# Substitutions in a minibinder against a DUF5615 domain-containing protein

The target is a DUF5615 domain-containing protein from a Chloroflexota bacterium.

Target sequence: MANPEPPLYLDECVALEVGERLRRAGFDVVTAHECGALGASDEAQLELATRMGRVLVTHNARHFAPLGREWFLSGRRHAGIIIVPLCPPSEVCARVLKLLASQQLSLEDQVLWASE

Starting binder sequence: MTDENREILFRFIRLFIRNPAKLRAAKEIIANSKTLEEAEEKLSKKLGTFKLSEDKLINIQESLKEVVKELKQ

Predicted complex (target, then binder):
């Protein structure tokens, strides 16, 4: 059985090449650019990704880790947040893939770091 | 602290930590802590032993502080 591969939403700070590489790896990817979400707040982007059932991928722990806490406290649900360090796009892709391959359960409501 | 607050703290830890042994350790700390302040201090210290990246550790510890602050209100 093929591993379930969650659909992904890349925030505006993630390089387009990362999305291209993830698509080549077989992932369903959309970007903030493609969704017309440029300039939207981090919360608006998380809301959008959530409505689509997509795991949000970002470099920005300073914004998205507190946002995950805020949603937890208010009982709001999301499809998952992956925080990955700013590094070359091939390495970003590899870290995201490694994280996803290690997960056996849904990423719903999780804030995970792909930093190892 | 109340059983409701113990459950909230554990659910909070589960947002970031999926490893079963680490979760059991966190649950034990929460169960044995008498106050939210004691739980925060012990959980924050225990998180430091989990070999998390510095970025992850700092962000979880700061979020834990804010959750405890909210529960005390």
């Amino acid at each position: 059985m093929a591993n379930p591969e969650p659909p992904l939403y890349l925030d505006e700070c993630v390089a387009l090449e990362v999305g291209e590489r993830l698509r080549r790896a077989g992932f369903d990817v959309v970007t903030a650019h493609e969704c017309g979400a440029l300039g939207a707040s981090d919360e608006a982007q998380l809301e959008l990704a959530t409505r689509m059932g997509r795991v949000l991928v970002t470099h920005n722990a300073r914004h998205f880790a507190p946002l995950g806490r805020e949603w937890f406290l208010s009982g709001r649900r999301h499809a998952g947040i992956i925080i990955v360090p700013l590094c070359p796009p091939s390495e970003v892709c590899a870290r995201v893939l490694k994280l996803l391959a290690s997960q056996q359960l849904s990423l719903e409501d999780q804030v995970l770091w792909a930093s190892e | 602290m109340t059983d409701e607050n113990r459950e909230i703290l554990f659910r909070f830890i589960r947002l970031f930590i999926r490893n079963p042994a680490k979760l059991r350790a966190a649950k034990e700390i929460i169960a044995n802590s008498k106050t939210l302040e004691e739980a925060e201090e012990k959980l924050s210290k225990k998180l430091g032993t989990f070999k998390l990246s510095e970025d992850k550790l700092i962000n979880i510890q700061e979020s834990l502080k804010e959750v405890v602050k909210e529960l005390k209100q």

All structures here are predicted, and each effect comes from comparing computed interfaces rather than from measurement.

## Step 1: S53P

S53P ranks far worse than the starting design, which serves as the reference, meaning the best design so far. The binder's S53 lies in a loop and only grazes target W113, S115 and E116. With proline there, the binder cannot be placed on the target with confidence. Such faint contacts do not explain the loss, although proline's restricted backbone may disturb the loop.

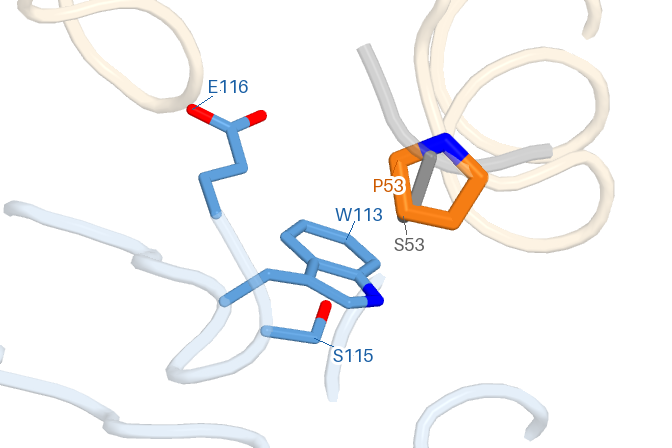
S53P beside target W113, S115 and E116, with the old side chain gray, the new one orange and target residues blue. Each close-up shows one of several predicted models, with close polar atoms joined by dashes; a bond that most other predictions lack is treated as absent in the text.

## Step 2: R11E

R11E is predicted to diminish binding greatly. In the reference, R11 of binder helix 1 rests against target F72, whereas the glutamate variant has no reliable binding mode. Arginine can offer an aromatic ring both a long aliphatic stem and a flat, positively charged end. A shorter, negative side chain is probably a poor replacement for either.

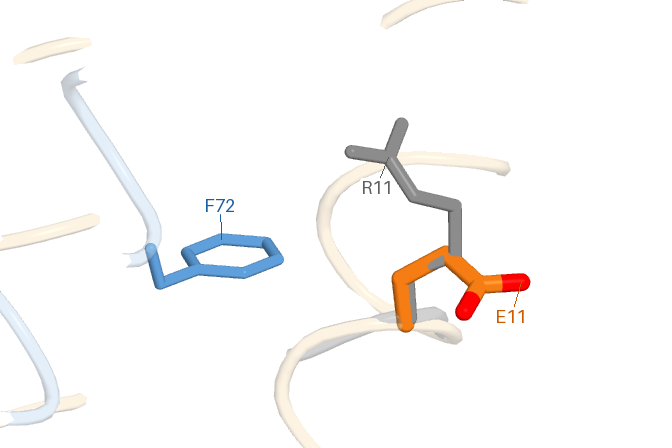
R11E near target F72, with the variant laid onto the earlier design's pose.

## Step 3: L15F

The L15F variant comes out far behind in the prediction. L15, in binder helix 1, touches target F72 and D109, and its backbone forms a hydrogen bond with the backbone of target V111. Phenylalanine leaves the binder's position uncertain. It keeps the site hydrophobic, but its larger, rigid ring may not fit where the two main chains approach so closely.

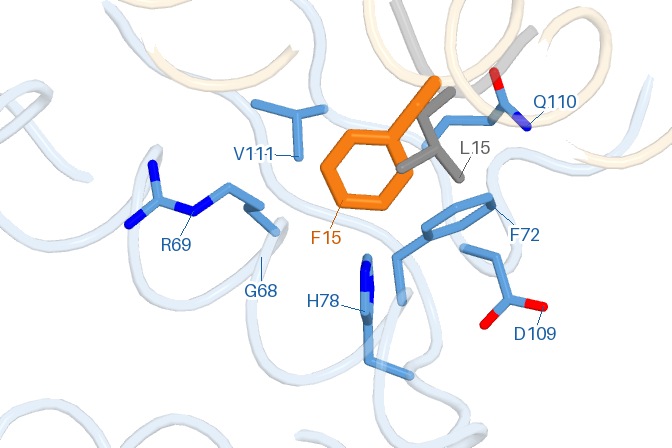
L15F among target G68, R69, F72, H78, D109, Q110 and V111.

## Step 4: R11I

R11I is expected to reduce affinity sharply. Arginine's contact with target F72 gives way to a complex that cannot be modelled dependably. Isoleucine might seem a natural partner for an aromatic ring, but it is shorter than arginine, branched near the backbone and uncharged. Hydrophobicity alone appears insufficient at this helix 1 position.

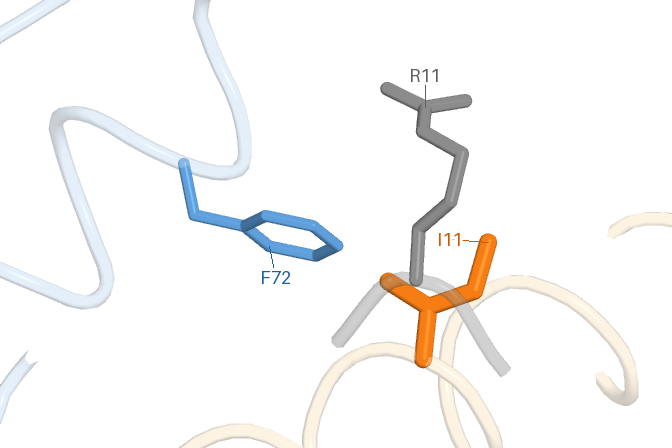
R11I next to target F72.

## Step 5: R18K

With R18K, the design ranks far worse. From a binder loop, R18 makes hydrogen bonds to target Q103 and the backbone of S106, while lying against Q103, L105, Q110 and L112. No trustworthy arrangement emerges for the lysine variant. Since lysine retains the positive charge, the likely requirement is arginine's broad guanidinium group, which donates hydrogen bonds in several directions.

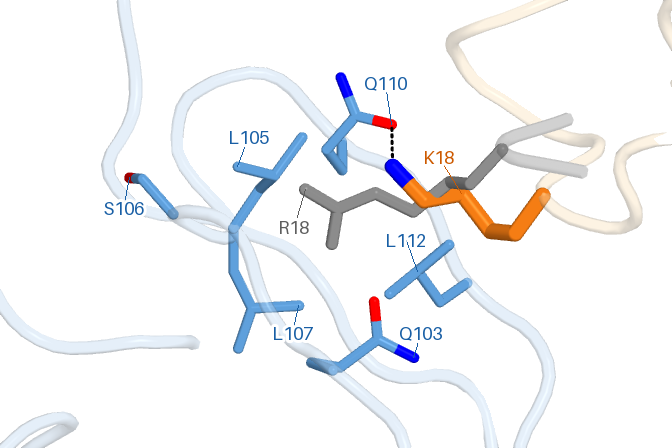
R18K with target Q103, L105, S106, L107, Q110 and L112.

## Step 6: I8T

I8T is predicted to boost binding, and this variant becomes the reference. Both isoleucine and threonine at this helix 1 position contact target F72. Threonine keeps the branched shape while being smaller and more polar, which might suit a partly exposed site. The contact partner is unchanged, however, so the contacts do not explain the gain.

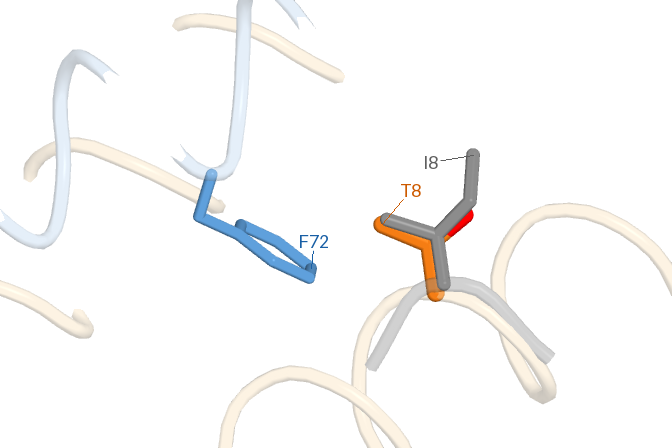
I8T beside target F72.

## Step 7: D55E

Added to the reference carrying T8, D55E comes out behind in the prediction and is set aside. D55, in binder helix 4, forms a hydrogen bond with target W113. Glutamate preserves that bond and also reaches target A61, so an added contact does not guarantee improvement. The longer side chain may pay a cost in flexibility or geometry to hold the same partner.

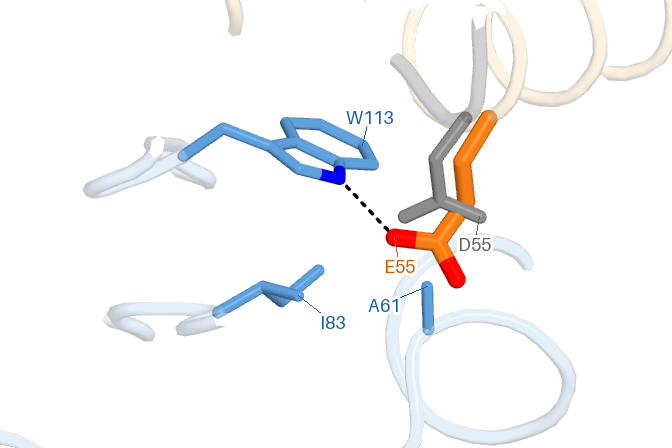
D55E with target A61, I83 and W113.

## Step 8: R11V

R11V is predicted to destabilize the complex severely. The binder's R11 still leans on target F72 in the reference, but valine yields no well-defined placement. Glutamate, isoleucine and valine differ in polarity, yet all lack arginine's reach and positive charge. Either property, or both, could account for their shared outcome.

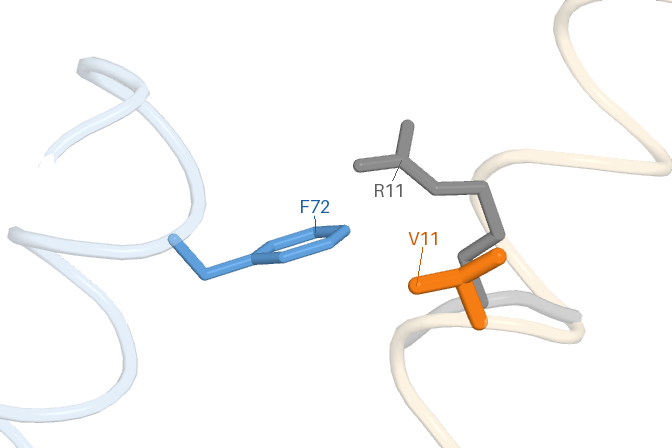
R11V alongside target F72.

## Step 9: F12I

F12I ranks far below the reference. The binder's F12, in helix 1, meets target F72 in an aromatic pairing, and with isoleucine the docking becomes uncertain. Both side chains are hydrophobic, so the loss suggests that the size and flat face of the ring matter on this part of the target.

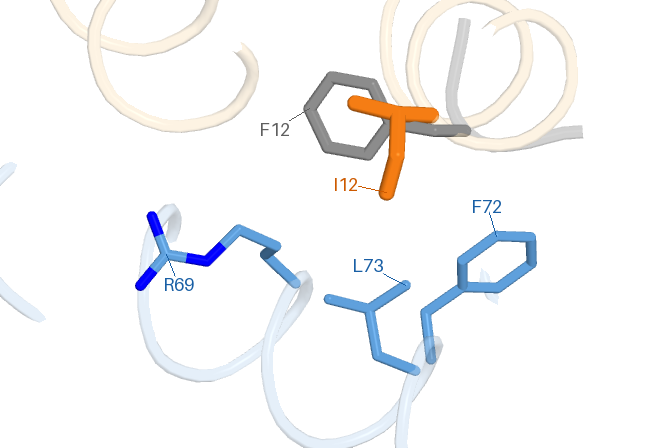
F12I near target R69, F72 and L73.

## Step 10: R18S

A large reduction in affinity is expected from R18S. In the current reference, the binder's R18 hydrogen-bonds to target Q103 and the S106 backbone and lies along Q103, Q110 and L112. The serine variant cannot be positioned reliably. Serine can form hydrogen bonds but is probably too short to span this site, and like lysine it lacks the guanidinium group.

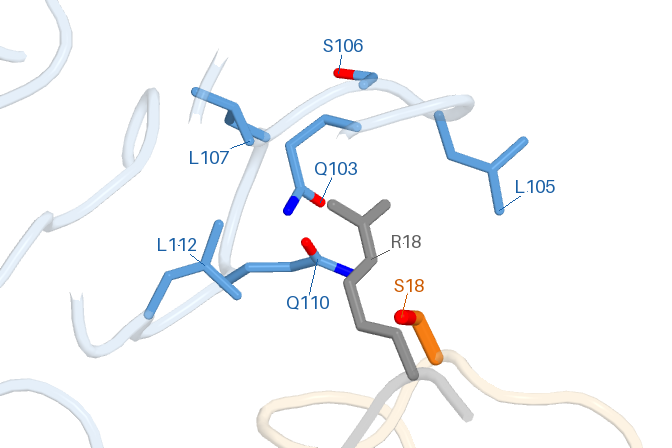
R18S among target Q103, L105, S106, L107, Q110 and L112.

## Step 11: N59A

N59A ranks about level with the reference, which is retained. N59 of binder helix 4 touches target A61, A65 and W113, whereas alanine keeps only the contact with W113. The asparagine amide thus appears to contribute little, or else alanine's preference for helices offsets whatever is lost.

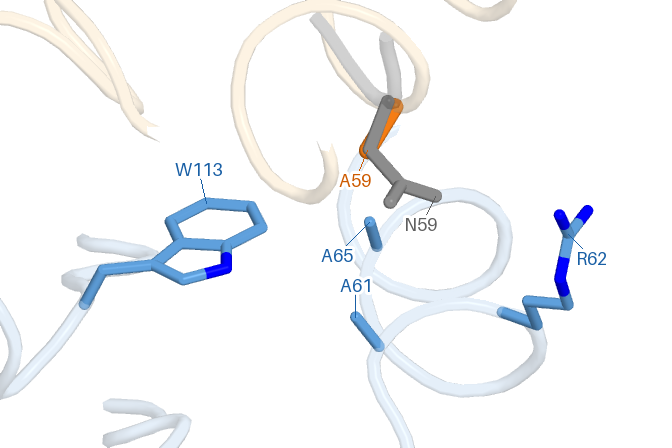
N59A with target A61, R62, A65 and W113.

## Step 12: F16E

F16E is predicted to diminish binding drastically. F16 extends from binder helix 1 onto V111 and W113 in a target strand, and glutamate leaves no credible model of the complex. The substitution removes a broad nonpolar surface and brings a charge to a hydrophobic patch, where shedding water from a carboxylate is likely to be costly.

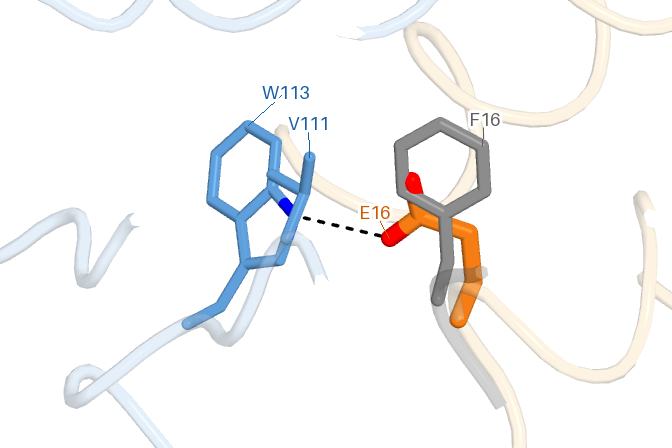
F16E beside target V111 and W113.

## Step 13: S63N

S63N is expected to enhance affinity greatly, and it joins I8T in the new reference. Serine at this helix 4 position simply touches target R69. Asparagine keeps that contact, adds a hydrogen bond to R69 and reaches target P66. Its amide extends farther than serine's hydroxyl, and its oxygen is a good acceptor for arginine.

Elsewhere, binder F12 gains a contact with target R69, and binder R18 gains a hydrogen bond to target Q110. The benefit may therefore combine a local polar interaction with a closer fit across the interface.

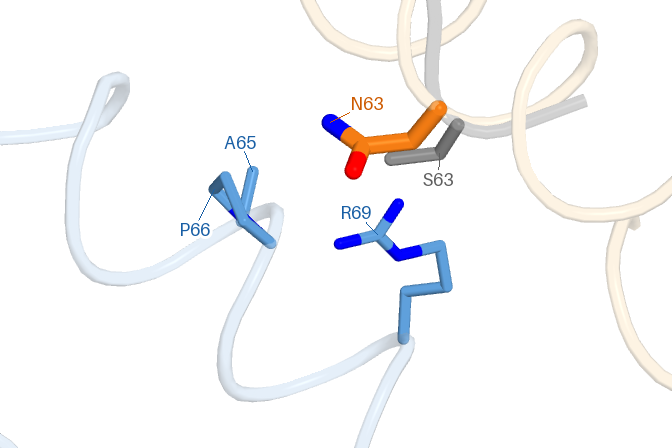
S63N near target A65, P66 and R69.

## Step 14: S53P

On the reference containing T8 and N63, S53P ranks worse and is not kept. The binder's loop serine only brushes target W113 and S115, while proline settles against S115. The penalty is milder than in step 1, and this time the binder has a defined placement. The improved interface may better tolerate a constrained loop, but the predictions favor serine in both backgrounds.

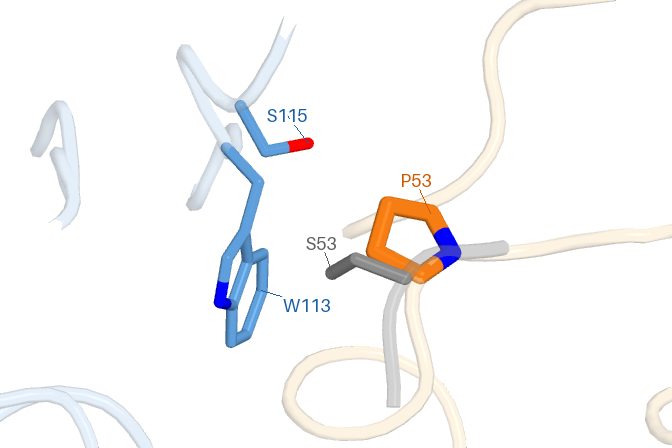
S53P next to target W113 and S115.

## Step 15: E70Y

E70Y leaves predicted binding essentially unchanged, so the reference keeps glutamate. Either side chain at this position in binder helix 4 lies against target L73. Tyrosine offers the leucine a larger nonpolar surface but finds no new partner, which suggests that this contact depends little on charge or aromatic character.

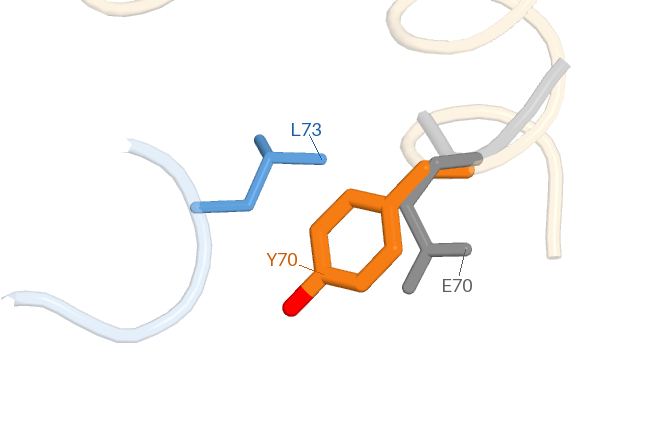
E70Y beside target L73.

## Step 16: N59A

In the presence of binder N63, N59A again comes out roughly even in the prediction and is not carried forward. Alanine retains target W113 and gives up A61 and A65. A salt bridge between binder E62 and target R62 also disappears. Neither that ion pair nor the wider reach of asparagine seems essential to the modelled complex.

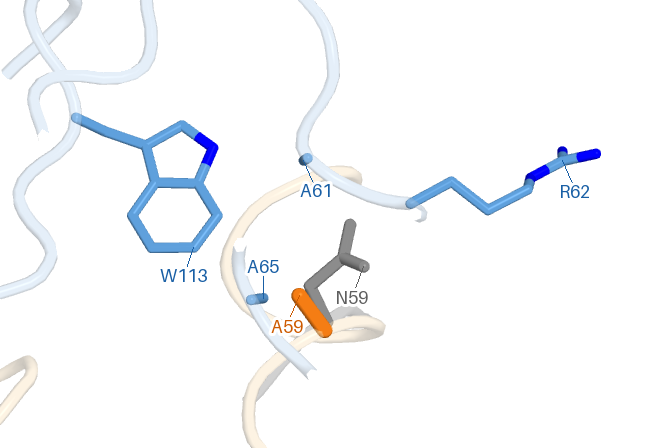
N59A among target A61, R62, A65 and W113.

## Step 17: R14K

R14K is expected to have little effect on affinity, and the reference stands. Arginine and lysine at this helix 1 position both hydrogen-bond to target Q110 through the binder's backbone, which plausibly explains the tolerance. The same exchange is heavily penalized at binder position 18, so how conservative a substitution is depends on what the side chain does.

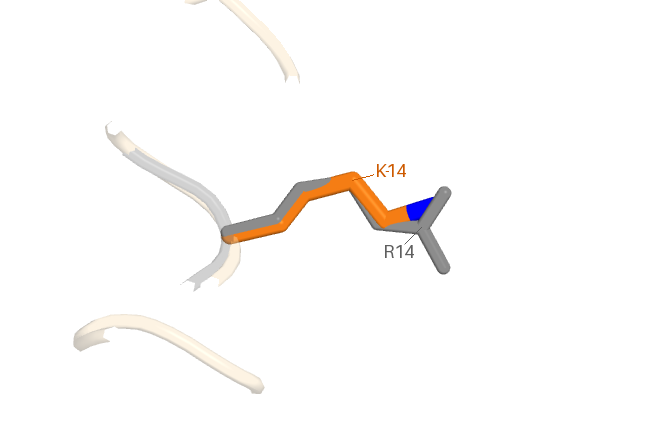
R14K, with no target residue close enough to be drawn.

## Step 18: N63V

N63V is predicted to destabilize the complex strongly, so asparagine stays. The binder's N63 contacts target P66 and R69 and hydrogen-bonds to the latter, whereas the valine variant has no dependable placement. Valine's side chain cannot accept a hydrogen bond, and its branching is less favorable for a snug fit near the backbone. Because serine also supports a defined complex without that bond, valine's shape or nonpolar character probably adds to the penalty.

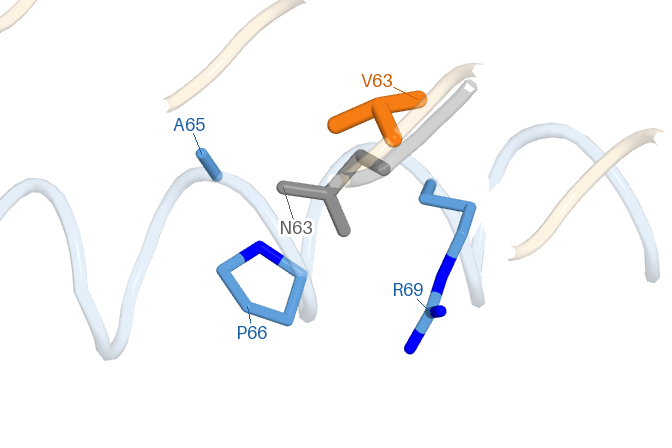
N63V near target A65, P66 and R69, with the variant laid onto the earlier design's pose.

## The final design and what the target favors

The best design carries I8T and S63N. It ranks far better than the starting binder, and its interface is predicted with confidence.

Final binder sequence: MTDENRETLFRFIRLFIRNPAKLRAAKEIIANSKTLEEAEEKLSKKLGTFKLSEDKLINIQENLKEVVKELKQ

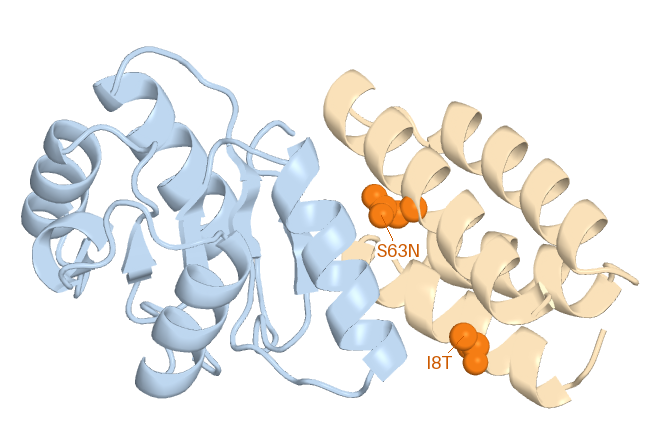
The whole final complex, with the target pale blue, the binder pale orange and the side chains changed by I8T and S63N as orange spheres.

The predictions favor a binder whose helix 1 fits closely against target F72 and the strand containing V111 and W113. On the binder, this means a long, positive arginine at 11, phenylalanines at 12 and 16, and leucine at 15, with threonine preferred to isoleucine at 8. Loop position 18 favors arginine, which hydrogen-bonds to target Q103, Q110 and the S106 backbone. In helix 4, the predictions reward polar groups of suitable length: aspartate at 55 for target W113, and asparagine at 63 for target R69.

Binder positions 14, 59 and 70 tolerate lysine, alanine and tyrosine, respectively, without predicted gain. The predictions argue against shorter acidic or branched residues at 11, isoleucine at 12, an aromatic ring at 15, a negative charge at 16, and lysine or serine at 18. They also disfavor proline at 53, the longer glutamate at 55 and nonpolar valine at 63.